Biochemist: The target is a transglycosylase SLT domain-containing protein from a marine sediment metagenome, possibly just one domain of it: MALGGTVSYTALGEIVAGYDWPTNEAFQVVDCESRWNPLAVSWAGSRGLMQLMPVHAWRFAARGWDYWTDVFVPERNVAIGYELWLEQGWIPWDCY

The starting binder is a nanobody: EVQLVESGGGLVQAGGSLRLSCVASGITLSGYTTAWYRQPPGNERDWVATIKGSSTVYADSVKGRFTVSRDNAKNTLYLQMNSLEPEDTATYYCWDKRRDIWGQGTLVTVSS

Modelled complex:
């Protein structure tokens, strides 16, 4: 039970589906990576809906964001995940 | 403990080649996500290439010139760099996703 808020799967699903990656693949990756928990933290330090590692902090900073807090904001986490997907496809995610 | 150690950097003229090595200990590289990054002098770290299992992907700036490979028996990741350009001058790092660890880096200087 990592979510303490009221964010529904519908709202999270709409965020993820808002990008032009294959929606069913993106849903599968998010489900496997975080179980749709935007507050998820792994033992290795990956964080948020798409389990982004600290190596990606510069991507947040380039947008005026702070990785350590903004990685847990669903919209910002997924925006950076999409940037990474445009760059590398699904290779960065072990769940794929 | 878990450690990554890069080597093979040096001074090379434009058009030349180098092969970098990243020897891992305490963690098995086979089948998992590892990557090469580089940090040009005075700049931020840039992504170069990622390997996961047998799949590889490269930054556009290095496609066709750089090749990642892995020797599982030696637990070693390689970066073969051909047709080097001055813009490739950087400290090169390997990175392991599972442990979020970096090597110490190896300096590549490409002279024109």
């Amino acid at each position: 039970m990592a979510l303490g808020g009221t964010v529904s799967y519908t709202a999270l699903g709409e965020i993820v589906a808002g990008y032009d990656w294959p929606t069913n693949e993106a849903f599968q990756v998010v489900d496997c990576e975080s179980r749709w928990n935007p507050l998820a933290v792994s033992w290795a330090g990956s964080r948020g809906l798409m389990q982004l590692m600290p190596v990606h902090a510069w991507r947040f900073a380039a947008r005026g964001w702070d990785y350590w807090t903004d990685v847990f904001v669903p919209e910002r986490n997924v925006a950076i995940g999409y940037e990474l997907w445009l760059e590398q496809g699904w290779i960065p995610w072990d769940c794929y | 403990e878990v450690q990554l150690v890069e080597s093979g950097g040096g001074l090379v003229q434009a058009g030349g080649s180098l092969r970098l090595s990243c020897v891992a200990s305490g963690i098995t590289l086979s089948g998992y996500t590892t990557a090469w990054y580089r940090q040009p002098p005075g700049n931020e770290r840039d992504w170069v290439a990622t390997i996961k299992g047998s799949s590889t992907v490269y930054a556009d700036s290095v496609k066709g010139r750089f090749t990642v490979s892995r020797d599982n028996a030696k637990n070693t990741l390689y970066l073969q760099m051909n047709s080097l350009e001055p813009e490739d001058t950087a400290t090169y790092y390997c990175w392991d996703k599972r442990r979020d660890i970096w090597g110490q880096g190896t300096l590549v200087t490409v002279s024109s």

Numbering each chain sequentially, how does the design sit?

Structural biologist: All the structures and binding effects here come from prediction, with nothing measured at the bench. The nanobody covers mostly loops, plus the target's helical Glu87 and Gln88. CDR1 reaches the target's Asp94, CDR2 gathers around its Ile91, and CDR3 lies across its Met53. The framework helps too: Tyr37 and Trp102 rest against the target's Val55, and Trp47 against its Glu87 and Gln88.

Biochemist: What happens with isoleucine in place of the binder's Lys52, in CDR2, and aspartate in place of Trp95, in CDR3?

Structural biologist: Computed binding goes down sharply, and the complex cannot be placed reliably. Lys52 lay against the target's Ile91 and hydrogen-bonded to the backbone of its Trp93 and Tyr96, which an isoleucine side chain cannot do. Trp95 covered the target's Met53 and Val55, a greasy spot for a charge. Either change could be responsible.

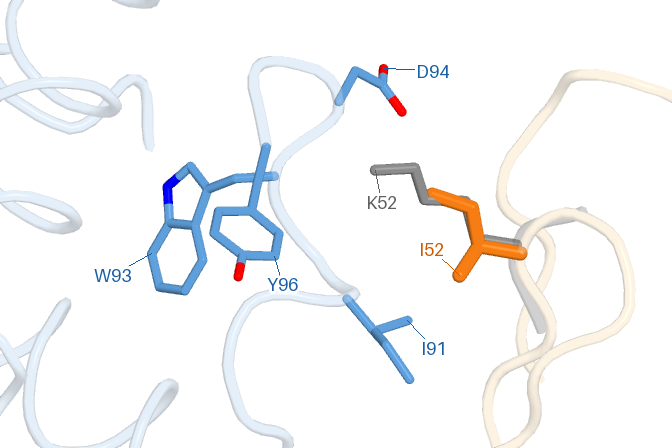
Isoleucine in place of Lys52, overlaid on the earlier pose near the target's Ile91, Trp93, Asp94 and Tyr96, with the old side chain gray, the new one orange and target residues blue. Here and below, any dashes link polar atoms that lie close in one sampled model; the description keeps to bonds found in a majority of the models.

Biochemist: And leucine in place of Val57, in CDR2, with lysine in place of Arg99, in CDR3?

Structural biologist: Computed binding goes down a long way, leaving no dependable pose. Val57 fitted against the target's Gln88 and Ile91, and Arg99 against its Trp43. Both changes preserve chemical character, so shape may matter, but their effects cannot be separated.

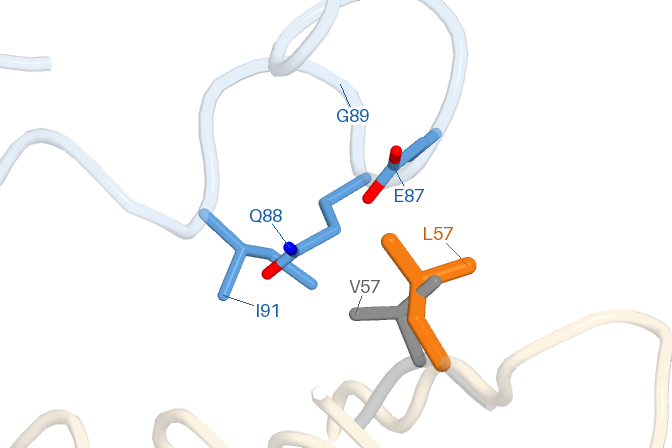
Leucine in place of Val57, beside the target's Glu87, Gln88 and Ile91.

Biochemist: Within CDR2, how about methionine in place of Thr56 and serine in place of Val57?

Structural biologist: Computed binding goes down. Position 56 only grazes the target's Ile91 either way. Ser57 keeps valine's contact with the target's Gln88 but loses Ile91, and that missing hydrophobic contact is a plausible cause.

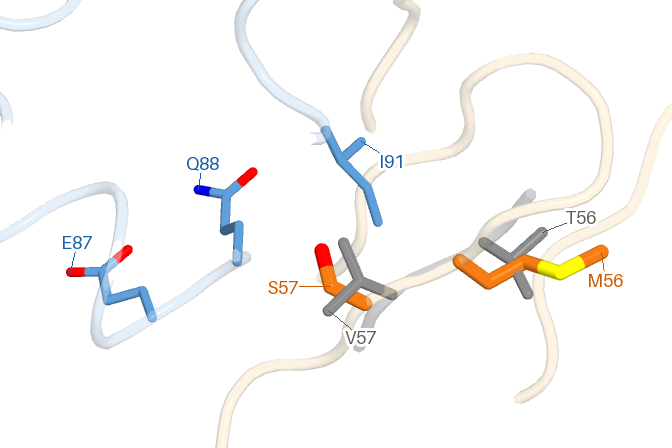
Serine in place of Val57 and methionine in place of Thr56, near the target's Gln88 and Ile91.

Biochemist: What about glutamate in place of Asp100, in CDR3?

Structural biologist: That alone makes computed binding go down steeply, with no trustworthy arrangement of the chains. Asp100 sat against the target's Met53. Glutamate keeps the charge and adds one methylene, so I infer that the short side chain suits this space or the loop's shape.

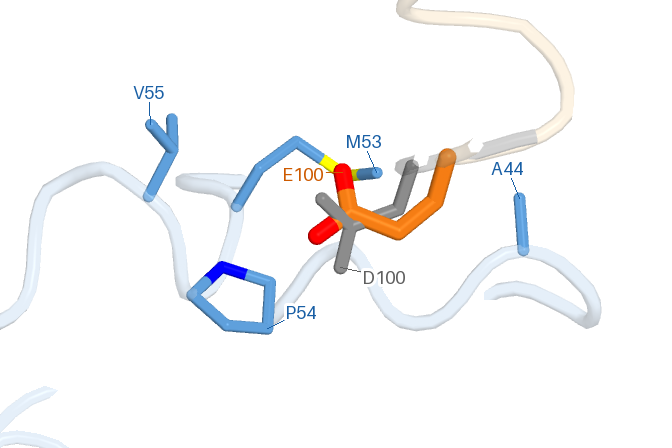
Glutamate in place of Asp100, near the target's Ala44, Met53, Pro54 and Val55.

Biochemist: Take serine in place of Thr33, in CDR1, with proline in place of Thr50, in CDR2.

Structural biologist: Computed binding goes down heavily, and the docking becomes uncertain. Thr33 hydrogen-bonded to the target's Asp94, while Thr50 bonded to its Gln88 and touched Ile91. Serine retains a hydroxyl, whereas proline has none and may distort the strand, though neither change is isolated.

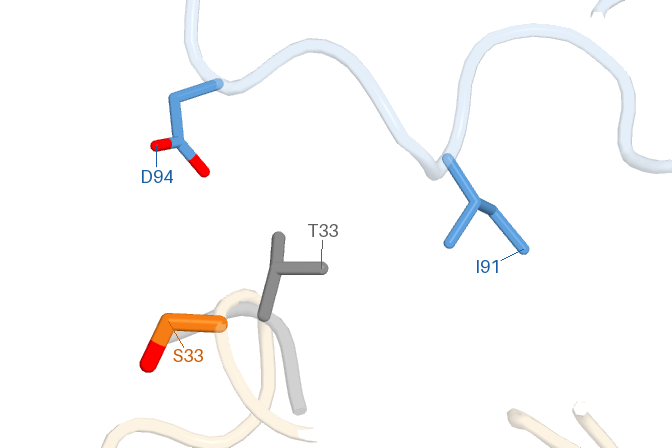
Serine in place of Thr33, overlaid on the earlier pose near the target's Ile91 and Asp94.

Biochemist: And isoleucine in place of Thr33?

Structural biologist: Computed binding goes up substantially, making this the best design so far. Threonine's hydrogen bond to the target's Asp94 gives way to packing against its Pro92, Trp93 and Asp94. The larger, nonpolar side chain probably gains more by covering this loop than the hydroxyl offered.

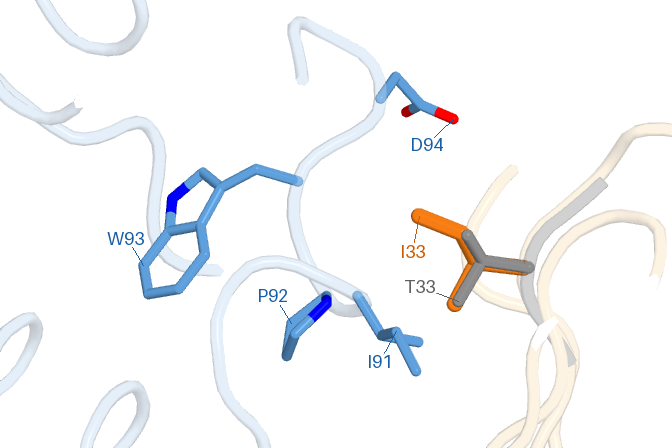
Isoleucine in place of Thr33, beside the target's Pro92, Trp93 and Asp94.

Biochemist: Keeping Ile33, what about methionine in place of Thr34, in CDR1, and asparagine in place of both Gly53 and Ser55, in CDR2?

Structural biologist: Computed binding goes up, and all three changes carry forward. The binder's positions 34 and 53 make no lasting target contact before or after, and its Asn55 meets the target's Ile91 as serine did. The contacts don't explain the gain or single out one change.

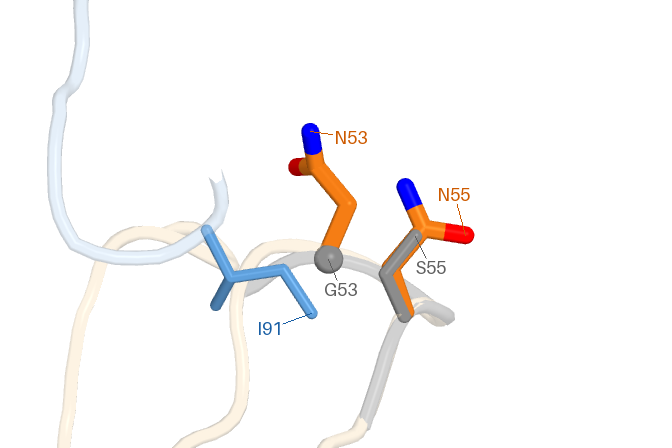
Asparagine in place of Ser55 and of Gly53, with the target's Ile91.

Biochemist: Next, threonine in place of Ile33, leucine in place of Lys52 and, in CDR3, tyrosine in place of Arg98?

Structural biologist: Here computed binding goes down drastically, without a credible pose. The variant gives up both Ile33's packing and Lys52's backbone hydrogen bonds, while Arg98 only brushed the target's Trp43 and Ala44. The starting design docked with Thr33, so that reversal alone is unlikely to explain everything.

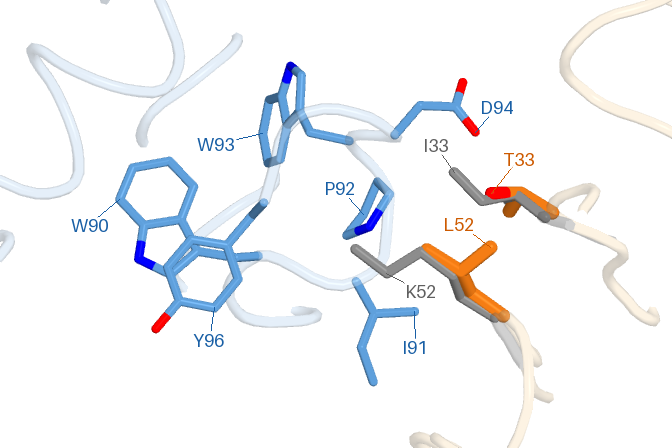
Leucine in place of Lys52 and threonine in place of Ile33, overlaid on the earlier pose along the target's Trp90 to Asp94 and Tyr96.

Biochemist: How does histidine in place of Tyr32, in CDR1, fare alongside aspartate in place of Asn55?

Structural biologist: Computed binding goes up, so both join the best design so far. Neither residue at 32 holds a target contact, and the binder's Asp55 stays against the target's Ile91. Its new charge might steady CDR2 near Lys52, but the unchanged contacts leave the cause open.

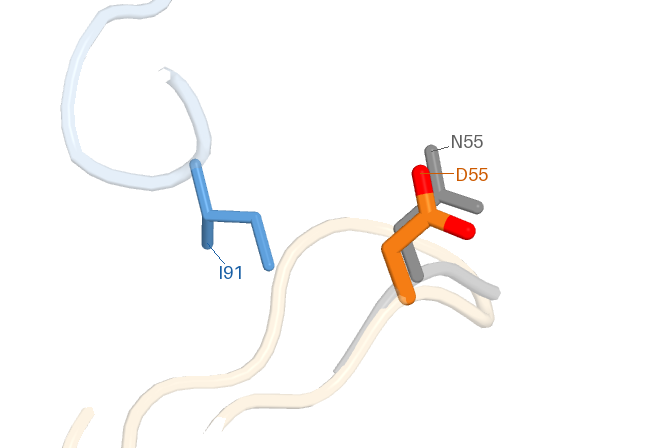
Aspartate in place of Asn55, beside the target's Ile91.

Biochemist: From there, valine in place of Thr50 and glutamine in place of Arg98?

Structural biologist: Computed binding goes down markedly, and no pose is convincing. Valine has threonine's shape but lacks the hydroxyl that bonded to the target's Gln88. Arg98 only skimmed the target's Trp43, Ala44 and Asp94, so I suspect the lost bond, although removing a charge could also matter.

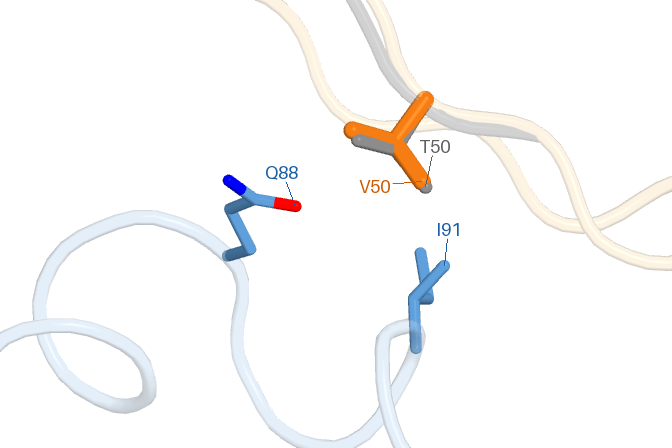
Valine in place of Thr50, overlaid on the earlier pose near the target's Gln88 and Ile91.

Biochemist: What does valine in place of Ile51, in CDR2, do?

Structural biologist: Computed binding stays about level, and Ile51 is retained. Both residues make only glancing contact with the target's Ile91, so trimming one carbon presumably costs little.

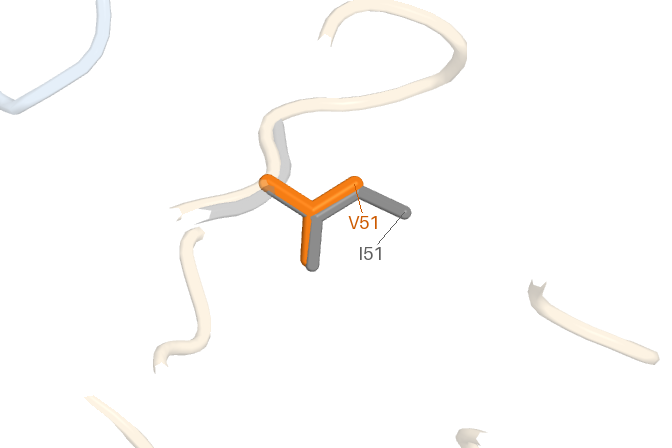
Valine in place of Ile51, with no target residue close enough to be drawn.

Biochemist: Consider arginine in place of Gly31, in CDR1, methionine in place of Thr50, and proline in place of Lys97, in CDR3.

Structural biologist: Computed binding goes down severely, with the binder's placement unresolved. Lys97 lay along the target's Met53, hydrogen-bonded to its Pro92 backbone and formed a salt bridge with its Asp94. Proline can supply neither polar interaction. Methionine also removes Thr50's hydroxyl, and arginine adds bulk where glycine just reached the target's Asp94, so there are several possible causes.

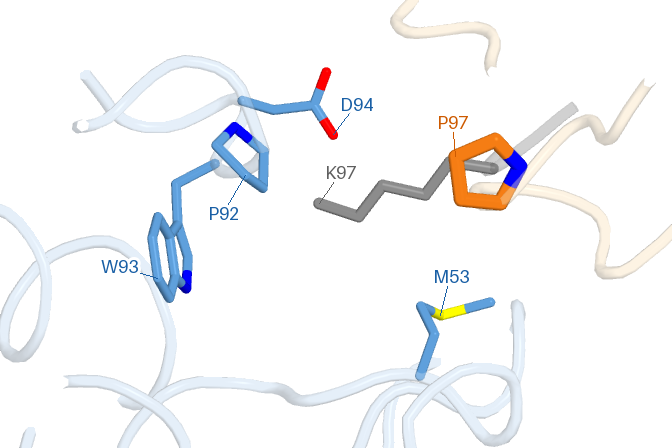
Proline in place of Lys97, overlaid on the earlier pose near the target's Met53, Pro92 and Asp94.

Biochemist: Within CDR3, threonine in place of Arg98 and glycine in place of Asp100?

Structural biologist: Computed binding goes down a great deal. Thr98 keeps arginine's faint contacts, but Gly100 merely grazes the target's Ala44 and Met53, where aspartate pressed against Met53. Lost packing or a looser loop could explain it, without clearing the change at 98.

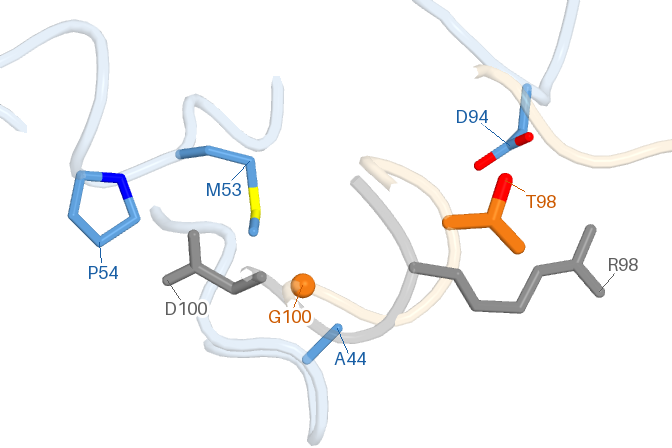
Glycine in place of Asp100 and threonine in place of Arg98, near the target's Ala44, Met53 and Asp94.

Biochemist: And serine in place of the binder's Met34?

Structural biologist: Computed binding goes down. Neither residue keeps contact with the target, so the interface gives no explanation. This position usually faces a nanobody's core, where methionine may support CDR1 better than a small polar residue.

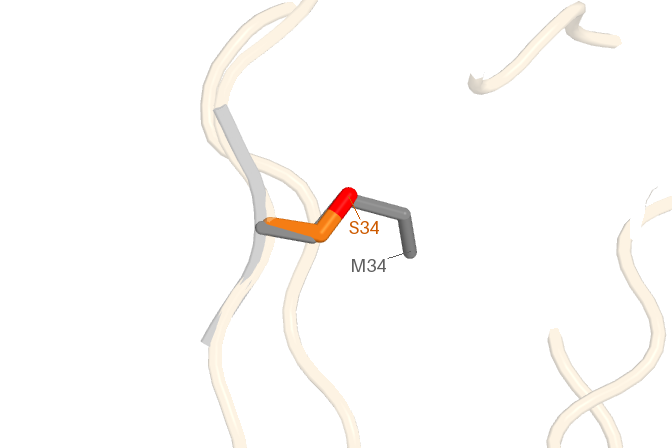
Serine in place of Met34, with no target residue near enough to be drawn.

Biochemist: What about glutamine in place of Thr50, tyrosine in place of Trp95 and threonine in place of Asp100?

Structural biologist: Together they make computed binding go down sharply, and the predicted pose is unreliable. Glutamine may be too long to reproduce Thr50's bond to the target's Gln88. Tyrosine offers a smaller ring to the target's Met53 and Val55, and threonine alters a second contact with Met53. No single change can take the blame.

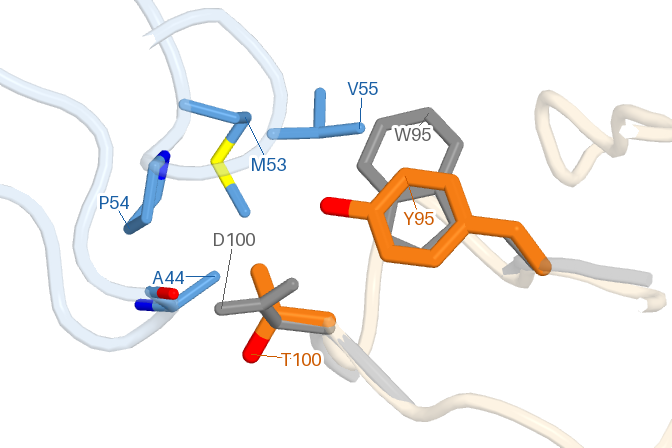
Tyrosine in place of Trp95 and threonine in place of Asp100, overlaid on the earlier pose near the target's Met53 and Val55.

Biochemist: How about threonine in place of Arg99?

Structural biologist: Computed binding is essentially unchanged, and Arg99 stays. Threonine loses arginine's contact with the target's Trp43, which therefore seems dispensable. That makes Leu57 the likelier culprit in the earlier variant pairing it with Lys99.

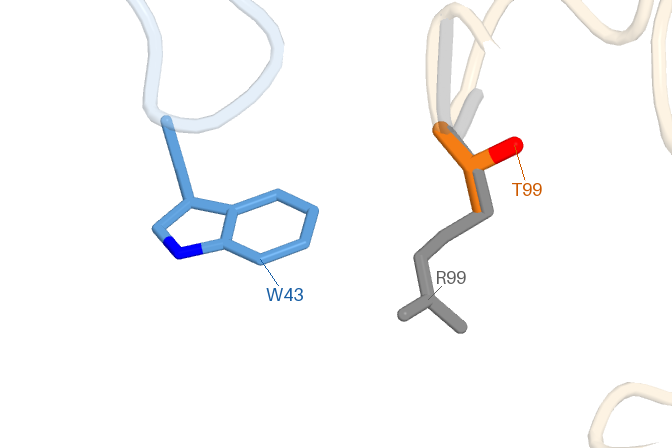
Threonine in place of Arg99, with the target's Trp43.

Biochemist: And asparagine in place of Ile33, tryptophan in place of Lys52 and phenylalanine in place of Lys97?

Structural biologist: Computed binding goes down steeply, with no believable docking. Polar asparagine replaces the hydrophobic cover on the target's Pro92 and Trp93, and bulky rings replace both lysines that bonded to that stretch of backbone. The salt bridge to the target's Asp94 is impossible too. Any of these losses could contribute.

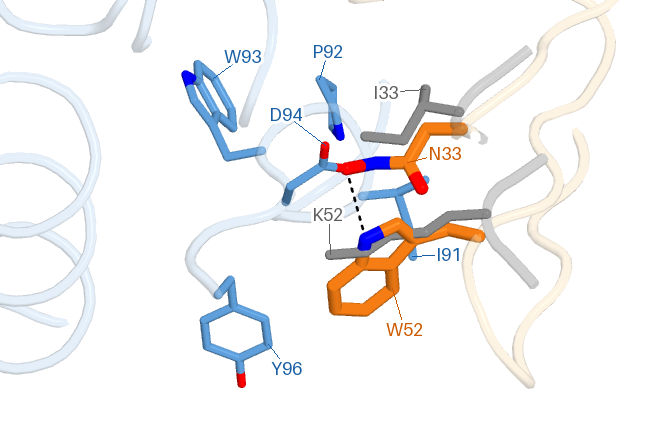
Tryptophan in place of Lys52 and asparagine in place of Ile33, near the target's Ile91 to Asp94 and Tyr96.

Biochemist: Which design comes out best overall?

Structural biologist: The one carrying His32, Ile33, Met34, Asn53 and Asp55. Its computed binding is far above the starting design's, and its interface is predicted with confidence. Its sequence is: EVQLVESGGGLVQAGGSLRLSCVASGITLSGHIMAWYRQPPGNERDWVATIKNSDTVYADSVKGRFTVSRDNAKNTLYLQMNSLEPEDTATYYCWDKRRDIWGQGTLVTVSS

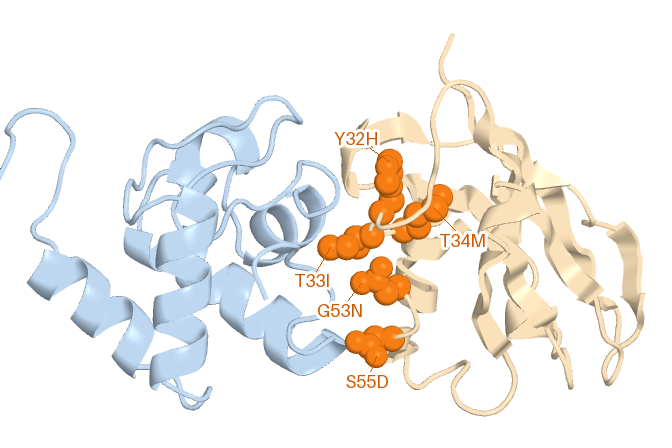
The final complex, with the target pale blue, the binder pale orange and side chains that differ from the start as orange spheres.

Biochemist: So what does this target want from a binder?

Structural biologist: The predictions favor combining nonpolar cover with polar anchors along the target's Ile91 to Tyr96. The clearest gain comes from isoleucine at binder position 33. Lys52 and Lys97 supply backbone hydrogen bonds, with Lys97 also pairing with the target's Asp94, while Thr50's hydroxyl and compact Val57 suit its Gln88 and Ile91. Over the target's Met53 and Val55, the favored arrangement is the binder's large Trp95 ring and short Asp100, flanked by the framework aromatics, which were never varied.

The binder's Met34 is preferred to serine, while His32, Asn53 and Asp55 have support only in combinations. Its positions 51 and 99 tolerate the smaller residues tried. Avoid lengthening Asp100, and be wary of replacing Thr50, Lys52, Val57, Trp95 or Lys97: every variant that did so lowered computed binding, though always alongside other changes.